# An antibody Fv against an actinomycete ATP-binding protein

The target, an ATP-binding protein from Actinomycetes: MTPQAAQAAVDSACRRLRLPTVRAVIDEAVKVAEREQLTSHGFLAELLLAECDDRDRRSTLRRVAAAGFPRQKWLGDFDF

The starting antibody Fv: VH: QVQLVQSGAEVKKPGSSVKVSCKASGYFILFSTIHWVRQAPGQGLEWMGWIRPHKGESQYNEKFKGRVTITADKSTSTAYMELSSLRSEDTAVYYCARLSSISSYWGQGTTVTVSS VL: DIQMTQSPSSLSASVGDRVTITCKASQNIGDYLAWYQQKPGKAPKSLISSASNLQSGVPSRFSGSGSGTDFTLTISSLQPEDFATYFCQQNVGYAPTFGQGTKVEIK

A model of the two together, with the target as the first chain:
């Protein structure tokens, strides 16, 4: 598999598997992994943990919004 | 595996600023949420703010808003917390931490002493 | 913001005692609750995540329970190395908040 084909496969798999964080960071993460000499397990684990962290934050924000926690008021929100 | 290594202890005068560094060795500070938490002598833990370097987002505790700035340098895998207009009540140990629902990592802490 | 209230603020116990520490959230946080142990001069150490998930390397005498607003950390048989301060932390809001801590002292 060529490097370009591998990049395209990762992008497509991330979309299908709903991994938006991995998809957004993969190219930079590869550079960091090479610079830091990460093991294959270390690299994969950190990508998955970053996705889990972001997913938890997205879920937390949805729960806060659904529970009716106060939102920041701003000028466009004057429809009384 | 992941270690968060912080800069050394500092002694500061009231009215000055301090900038504490937090270097991630091995992995992905840039792809995580990094928190800053302080602890005054004999006191509990007080959250100061967080940064998400990969999203370009940050949030600060209102108590510190206007005095605290949290940044990150992707090229060195390092986060920074700067606290300005220091007062004696800012004397504390300052921690960087990754606080996730699965696992948490804490830096060793940086003692900042504010005295005249 | 979500307030976390621990009780007791301190306790004295002997080796072998069963110790129970409680943490109450000001609103429903599901199971988004962590417990930490802290010894003087050291950073907090994670014990439990998600209210009841024991962290790697943590002895099985530690357990956590609860959901919603009421949470408990239990040490089934206190050991000499367990004399420390214990904190709860909520992880559901925009910003984490911590309980004020419970100091466990040797009797």
């Amino acid at each position: 598999m060529t490097p370009q084909a591998a990049q395209a496969a990762v992008d497509s798999a991330c979309r299908r598997l709903r991994l938006p964080t991995v998809r957004a960071v993969i190219d930079e993460a590869v550079k960091v992994a090479e610079r830091e000499q990460l093991t294959s397990h270390g690299f994969l684990a950190e990508l998955l943990l970053a996705e889990c962290d972001d997913r938890d934050r997205r879920s937390t924000l949805r729960r806060v919004a659904a529970a009716g926690f106060p939102r920041q008021k701003w000028l466009g929100d004057f429809d009384f | 595996q992941v270690q968060l290594v912080q800069s050394g202890a500092e002694v500061k005068k009231p009215g000055s600023s301090v900038k504490v560094s937090c270097k991630a060795s091995g992995y992905f500070i840039l792809f995580s949420t990094i928190h800053w938490v302080r602890q005054a002598p004999g006191q509990g833990l007080e959250w100061m703010g967080w940064i998400r370097p990969h999203k370009g987002e940050s949030q600060y505790n209102e108590k510190f808003k206007g005095r605290v700035t949290i940044t990150a340098d992707k090229s060195t895998s390092t986060a920074y917390m700067e606290l300005s207009s220091l007062r004696s009540e800012d004397t504390a140990v300052y921690y960087c931490a990754r606080l996730s629902s699965i696992s948490s990592y804490w830096g060793q802490g940086t003692t900042v002493t504010v005295s005249s | 913001d979500i307030q976390m209230t621990q009780s007791p603020s301190s306790l004295s116990a002997s080796v072998g005692d069963r110790v129970t520490i409680t943490c109450k959230a000001s609103q429903n946080i599901g199971d988004y609750l962590a417990w930490y142990q802290q010894k003087p001069g050291k950073a907090p150490k994670s014990l439990i995540s998600s209210a009841s998930n024991l962290q790697s390397g943590v002895p099985s005498r530690f357990s956590g329970s609860g959901s919603g607003t009421d949470f408990t950390l239990t040490i089934s048989s206190l050991q000499p190395e367990d004399f420390a301060t214990y904190f709860c932390q909520q992880n559901v809001g925009y910003a984490p908040t911590f309980g004020q801590g419970t100091k466990v002292e040797i009797k």

The site is mostly helical, running from a hydrophobic patch around target Ala29, Val32 and Leu38, through an acidic stretch from Glu46 to Asp56, to Arg57 and Arg63. Antibody residues are marked heavy or light and numbered sequentially along each chain. Every structure and outcome here is a computer prediction, not a laboratory measurement.

## The first heavy loop and its neighbours

What happens if we change heavy leucine 30 to glutamine, heavy serine 32 to phenylalanine and light valine 92 to tryptophan? The first two only graze target Glu28 and Asp53, respectively, and the valine brushes Thr60, Arg63 and Val64. The step is predicted to improve binding and becomes the baseline, the design we build on.

The pose shifts, and heavy Gln30 hydrogen-bonds to target Glu28, while heavy Phe32 rests on target Glu46, Leu49, Ala50 and Asp53. Light Trp92 covers target Arg63, Val64 and Ala67, adding a backbone hydrogen bond to Arg63. Filling loose space probably helps, though no single substitution can claim the credit.

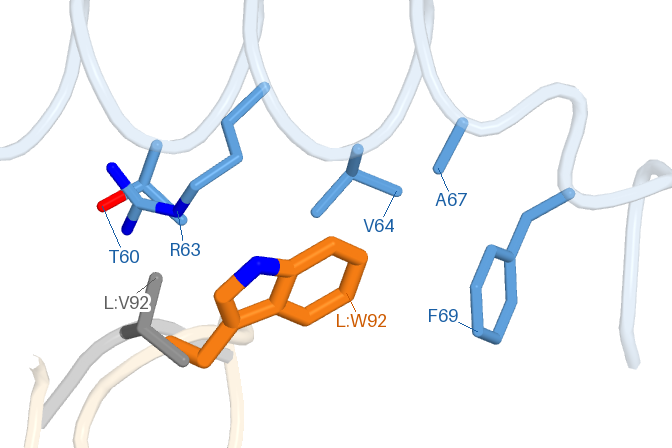
Light valine 92 to tryptophan near target Arg63, Val64 and Ala67, with the old side chain gray, the new one orange and target residues blue. These views use one predicted model apiece and draw its polar contacts as dashes; the text goes by what most predictions agree on, which may be fewer bonds.

How about heavy phenylalanine 28 to threonine, serine 58 to glycine and arginine 98 to asparagine? The phenylalanine lies against target Ala29, Val32, Leu38, Phe43 and Glu46, the serine skims Asp79, and the arginine forms a salt bridge with Glu46. Predicted binding is essentially unchanged, so the baseline stays. The bridge goes, but heavy Thr28 hydrogen-bonds to target Glu46 and heavy Lys23 pairs with target Glu36, which may compensate.

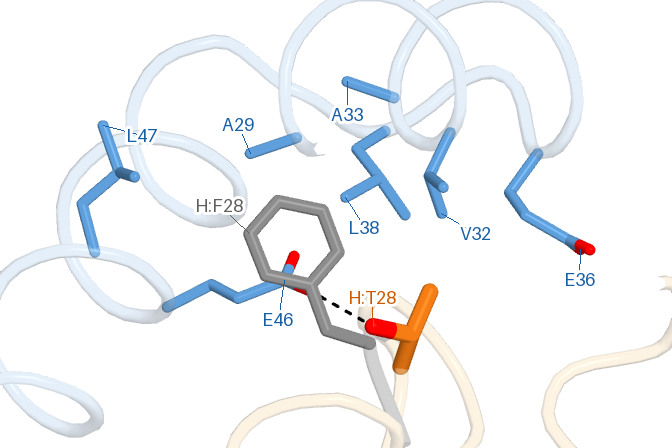
Heavy phenylalanine 28 to threonine near target Val32, Glu36 and Glu46.

What if we change heavy phenylalanine 28, on that hydrophobic patch, to tyrosine, and heavy arginine 52 to glutamine? The arginine bridges to target Asp54 and lies against Arg57. Predicted affinity falls sharply. In a shifted pose, the tyrosine hydrogen-bonds to target Glu36 but leaves most of the patch, and the glutamine offers Asp54 only a neutral hydrogen bond. Either loss could be responsible.

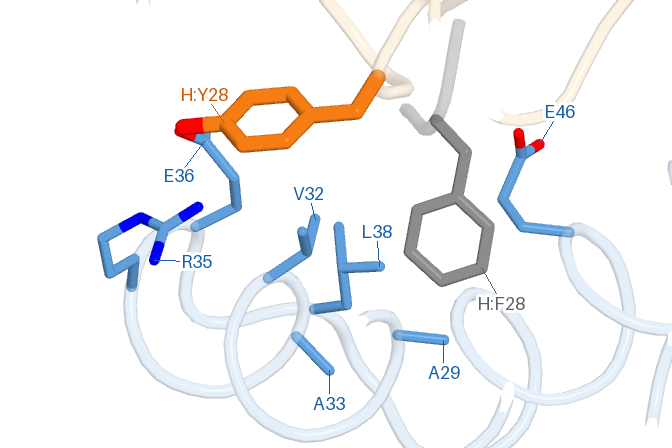
Heavy phenylalanine 28 to tyrosine near target Val32, Glu36 and Leu38.

Where do heavy threonine 33 to proline and serine 58 to threonine take us? The threonine hydrogen-bonds to target Asp53 through both backbone and side chain, while the serine hardly reaches Asp79. Predicted binding is greatly reduced, and no reliable pose emerges. Proline lacks both a backbone NH and a hydroxyl, making it a plausible but unproven cause.

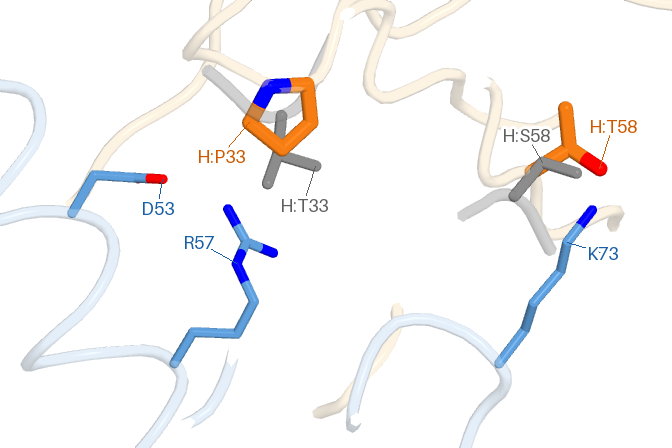
Heavy threonine 33 to proline and serine 58 to threonine, with target Asp53, Arg57 and Lys73.

What does one hydroxyl do, in heavy phenylalanine 31 to tyrosine? The original ring sits on target Val25, Glu28 and Ala29. The substitution is predicted to impair binding severely. Contact with Ala29 disappears, as does the backbone hydrogen bond from heavy Phe28 to target Glu46. The hydroxyl may displace the ring from a snug spot and disturb the loop.

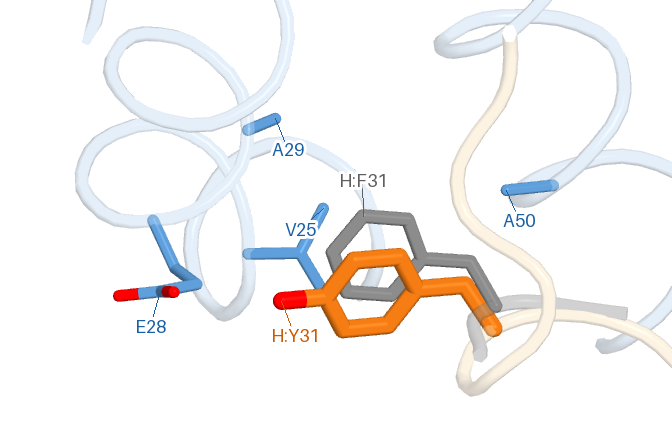
Heavy phenylalanine 31 to tyrosine near target Val25, Glu28 and Ala29.

## Around target Asp54 and Arg57

What follows from heavy glutamate 57 to aspartate with light glycine 93 to valine? The glutamate pairs with target Arg57 and touches Phe78, and the glycine lightly meets Thr60 and Val64. Predicted affinity falls steeply, and the antibody cannot be placed with confidence. Shortening the acid or crowding the light loop could each be the cause.

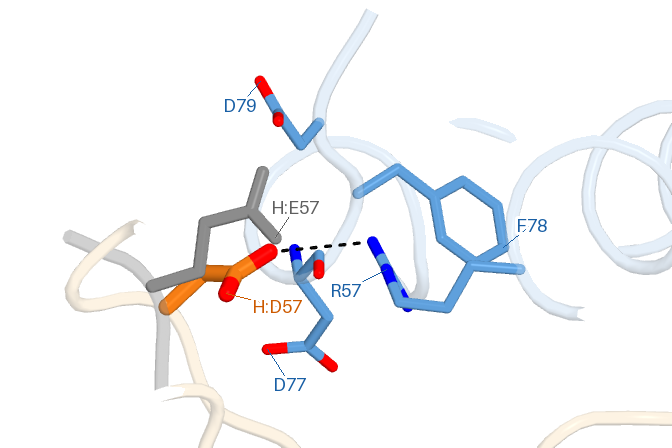
Heavy glutamate 57 to aspartate near target Arg57 and Phe78.

How do heavy glutamine 30 back to leucine and arginine 52 to tryptophan fare? The old residues make a hydrogen bond to target Glu28 and a salt bridge to target Asp54, respectively. Predicted binding is reduced. The leucine only skims Glu28, and the tryptophan lies on Asp54 and Arg57 without a charge, while heavy His54 loses its hydrogen bond to target Asp54. Packing apparently does not replace these polar links.

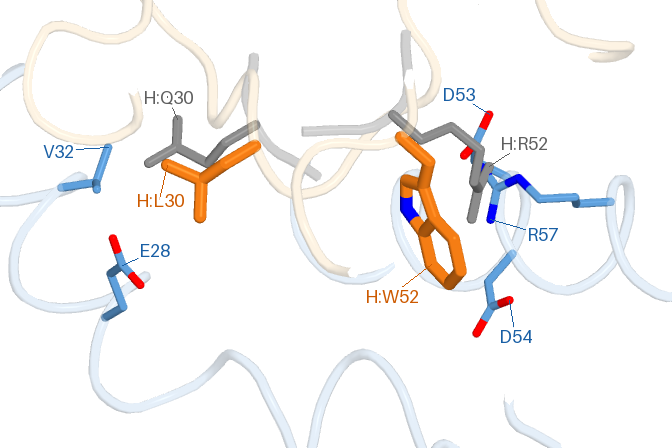
Heavy arginine 52 to tryptophan and glutamine 30 to leucine, near target Glu28, Asp54 and Arg57.

And heavy glutamate 57 to aspartate alone, at the salt bridge to target Arg57? This step is predicted to impair binding greatly. The aspartate finds no lasting contact, the pose moves, and light Tyr32 lets go of target Arg63. The charge is the same, so reach probably matters. This substitution could account for the earlier loss even without light Val93.

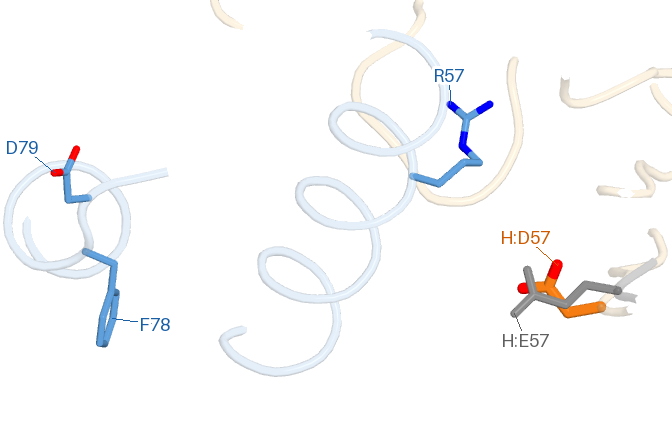
Heavy glutamate 57 to aspartate, with target Arg57, Phe78 and Asp79.

Heavy Arg52 pairs with target Asp54 but also sits near the like charge of target Arg57, so what does heavy arginine 52 to glutamate do? Predicted affinity falls a long way. The glutamate scarcely meets Arg57, and both the bridge and the heavy His54 hydrogen bond to Asp54 vanish. As the glutamine and tryptophan steps also suggest, matching Asp54 seems more important than avoiding Arg57.

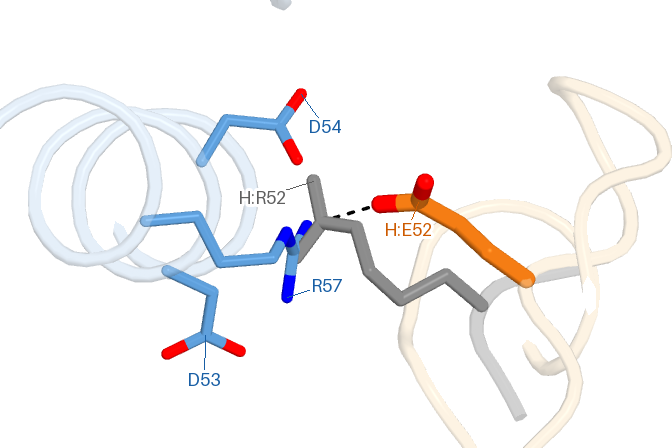
Heavy arginine 52 to glutamate near target Asp53, Asp54 and Arg57.

## Aromatic contacts and nearby serines

What of heavy phenylalanine 31 to tryptophan with light tryptophan 92 to aspartate? The former rests on target Val25, Glu28 and Ala29, the latter on Arg63, Val64 and Ala67. Predicted binding is much reduced, with no dependable pose to inspect. The larger heavy ring may not fit, and aspartate gives up a broad packing surface, but we cannot separate these effects.

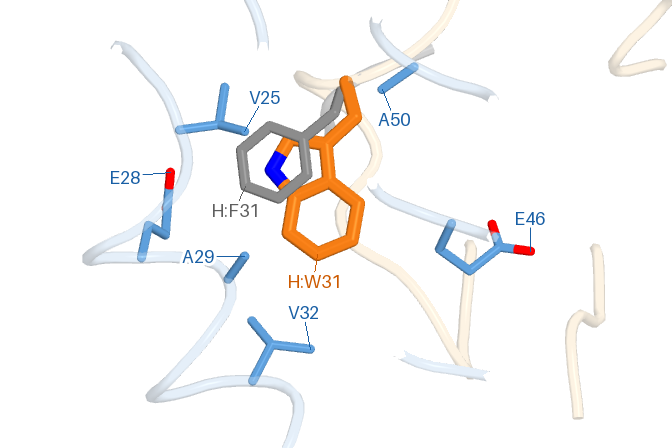
Heavy phenylalanine 31 to tryptophan near target Val25, Glu28 and Ala29.

Is heavy phenylalanine 28 to leucine a fair exchange on the patch around target Ala29, Val32, Leu38 and Phe43? Predicted affinity falls markedly. Leucine keeps Val32, Leu38 and Glu46 but loses Ala29, Phe43 and the backbone bond to Glu46. It may cover too little while lacking the hydrogen bond that threonine supplied, although threonine had accompanying substitutions.

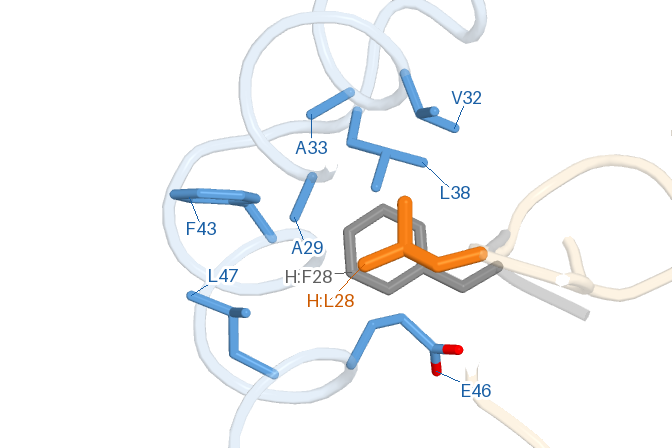
Heavy phenylalanine 28 to leucine near target Ala29, Val32, Leu38 and Phe43.

What if heavy phenylalanine 28 to leucine, on the same patch, comes with light tryptophan 92 to tyrosine, over target Arg63, Val64 and Ala67? The pair is predicted to impair binding heavily. Leucine again covers less, and the tyrosine makes backbone hydrogen bonds to Thr60 and Arg63 but leaves Val64 and Ala67. Since leucine alone is so costly, the tyrosine's share is unclear.

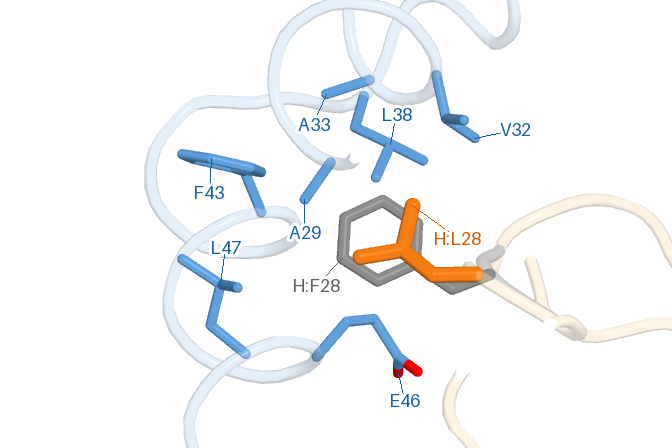
Heavy phenylalanine 28 to leucine, with target Ala29, Val32 and Glu46.

Does heavy serine 100 to alanine matter, where the serine has no persistent target contact? Predicted binding is about the same, and the baseline stands. Alanine makes no lasting contact either, so the hydroxyl seems dispensable.

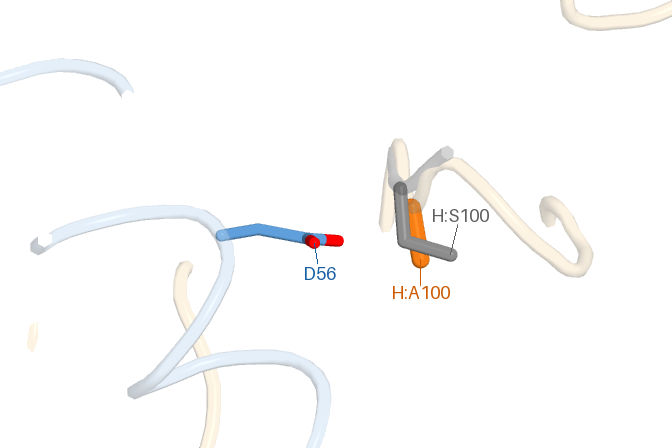
Heavy serine 100 to alanine, with target Asp56.

How does the acidic stretch receive heavy phenylalanine 32 to arginine, alongside light tryptophan 92 to tyrosine? The phenylalanine lies on target Glu46, Leu49, Ala50 and Asp53, and the tryptophan on Arg63, Val64 and Ala67. Predicted affinity falls. The arginine bridges to Glu46 and Asp53, but the pose shifts, heavy Phe28 and Thr33 each lose a hydrogen bond to those acids, and the tyrosine leaves Val64 and Ala67. These losses may outweigh the new bridges.

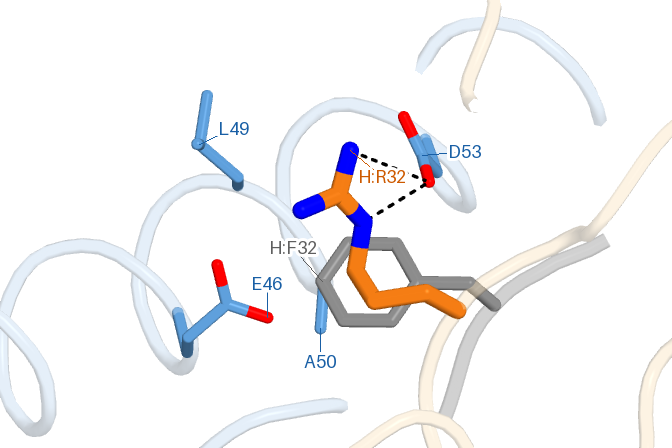
Heavy phenylalanine 32 to arginine near target Glu46, Leu49, Ala50 and Asp53.

What about heavy serine 58 to glycine by itself, where the serine just brushes target Asp79? Predicted binding holds roughly level, and we keep the baseline. Glycine grazes target Trp74 and Phe78, and nearby heavy Ile51 and Tyr60 pick up contacts, but this edge seems to contribute little.

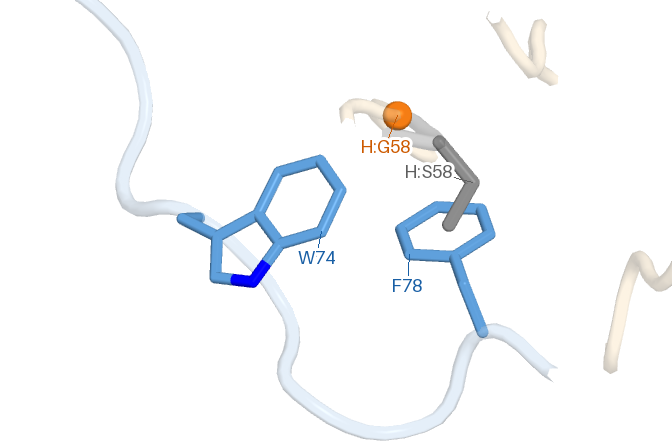
Heavy serine 58 to glycine near target Trp74 and Phe78.

## The third loops and the first heavy loop

What comes of light tyrosine 94 to leucine, where the ring touches target Leu61, Trp74 and Phe78? Predicted affinity rises, and this becomes the baseline. Leucine gives up the aromatic partners and settles on target Thr60 and Leu61, while heavy Lys23 gains a salt bridge to target Glu36. A compact hydrophobic side chain may fit this helix better.

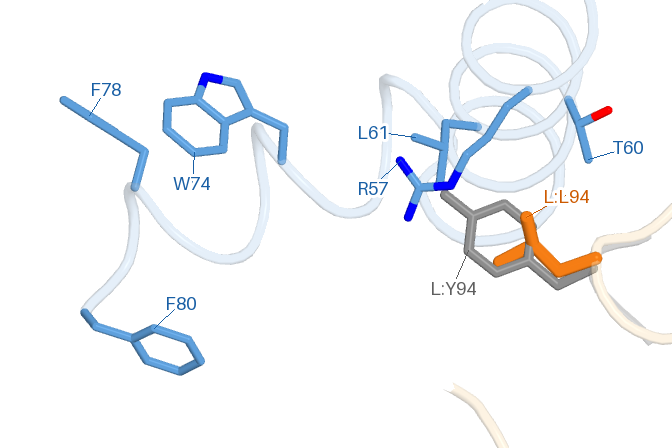
Light tyrosine 94 to leucine near target Thr60, Leu61, Trp74 and Phe78.

And heavy tyrosine 27 to histidine with serine 101 to phenylalanine? The tyrosine leans on target Glu46, and the serine hydrogen-bonds to Asp56. Predicted binding is improved, and both substitutions join the baseline. Histidine keeps the packing and adds a hydrogen bond to Glu46, while phenylalanine trades the bond to Asp56 for packing against it. Either could supply the gain.

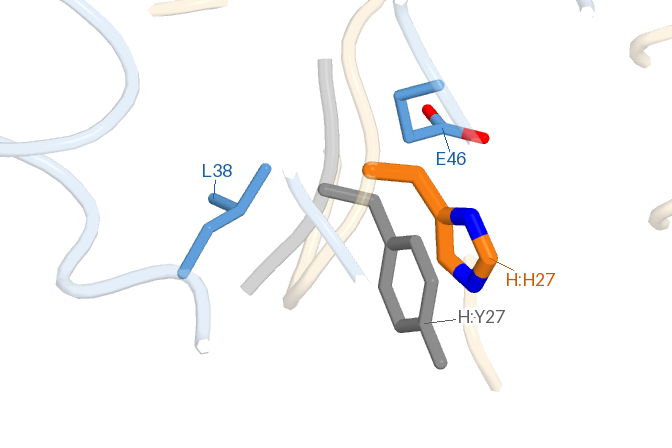
Heavy tyrosine 27 to histidine near target Leu38 and Glu46.

Heavy Thr33 now hydrogen-bonds to target Arg57, so what does heavy threonine 33 to aspartate bring? The substitution is predicted to impair binding badly. A salt bridge to Arg57 forms, but heavy Phe32 loses contact with target Asp53, and heavy Gln30 with target Val32. Repulsion from nearby Asp53 may cost more than the bridge earns.

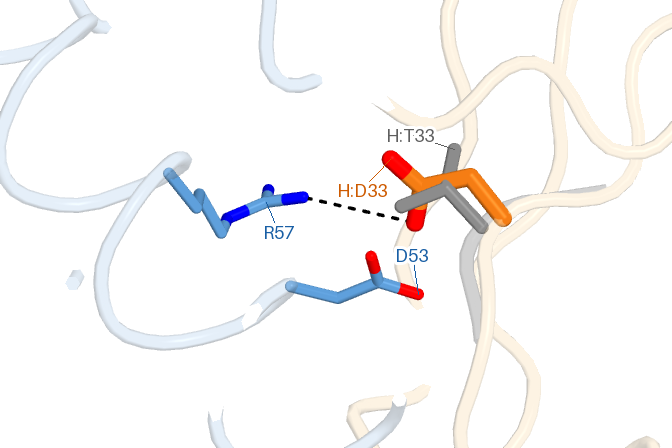
Heavy threonine 33 to aspartate near target Asp53 and Arg57.

## The whole interface

The best design carries heavy His27, Gln30, Phe32 and Phe101 with light Trp92 and Leu94. Its modelled interface is confident, and its predicted binding is far better than at the start.

Its sequence: VH: QVQLVQSGAEVKKPGSSVKVSCKASGHFIQFFTIHWVRQAPGQGLEWMGWIRPHKGESQYNEKFKGRVTITADKSTSTAYMELSSLRSEDTAVYYCARLSFISSYWGQGTTVTVSS VL: DIQMTQSPSSLSASVGDRVTITCKASQNIGDYLAWYQQKPGKAPKSLISSASNLQSGVPSRFSGSGSGTDFTLTISSLQPEDFATYFCQQNWGLAPTFGQGTKVEIK

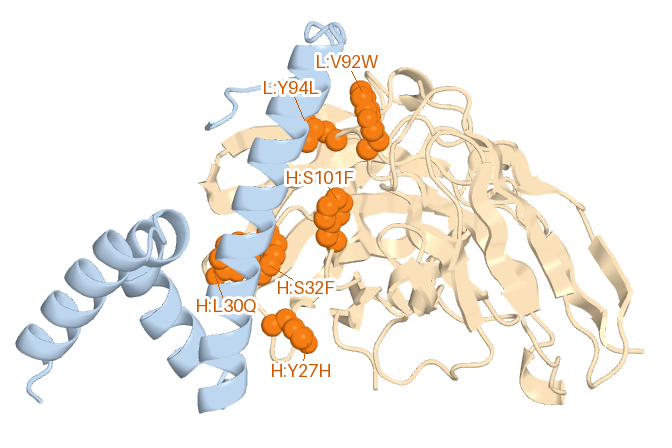
The final complex, with the target pale blue, the antibody pale orange and side chains that differ from the start as orange spheres.

What does this target want? The predictions favor phenylalanine at heavy 28 and 31, on the surface from target Val25 to Phe43. They favor heavy Arg52 for target Asp54, the full reach of heavy Glu57 for target Arg57, and neutral threonine at heavy 33. Light Leu94 suits target Thr60 and Leu61. Heavy His27 at target Glu46, heavy Phe32 on target Leu49 and Ala50, and light Trp92 across target Arg63 to Ala67 are also favored, as are heavy Gln30 and Phe101, though only in combinations.

The predictions argue against leucine at heavy 28, tyrosine at heavy 31, a shorter acid at heavy 57, and acids at heavy 33 or 52. Acidic and basic target residues lie close together here, so any new charge must suit the neighbours as well as its partner.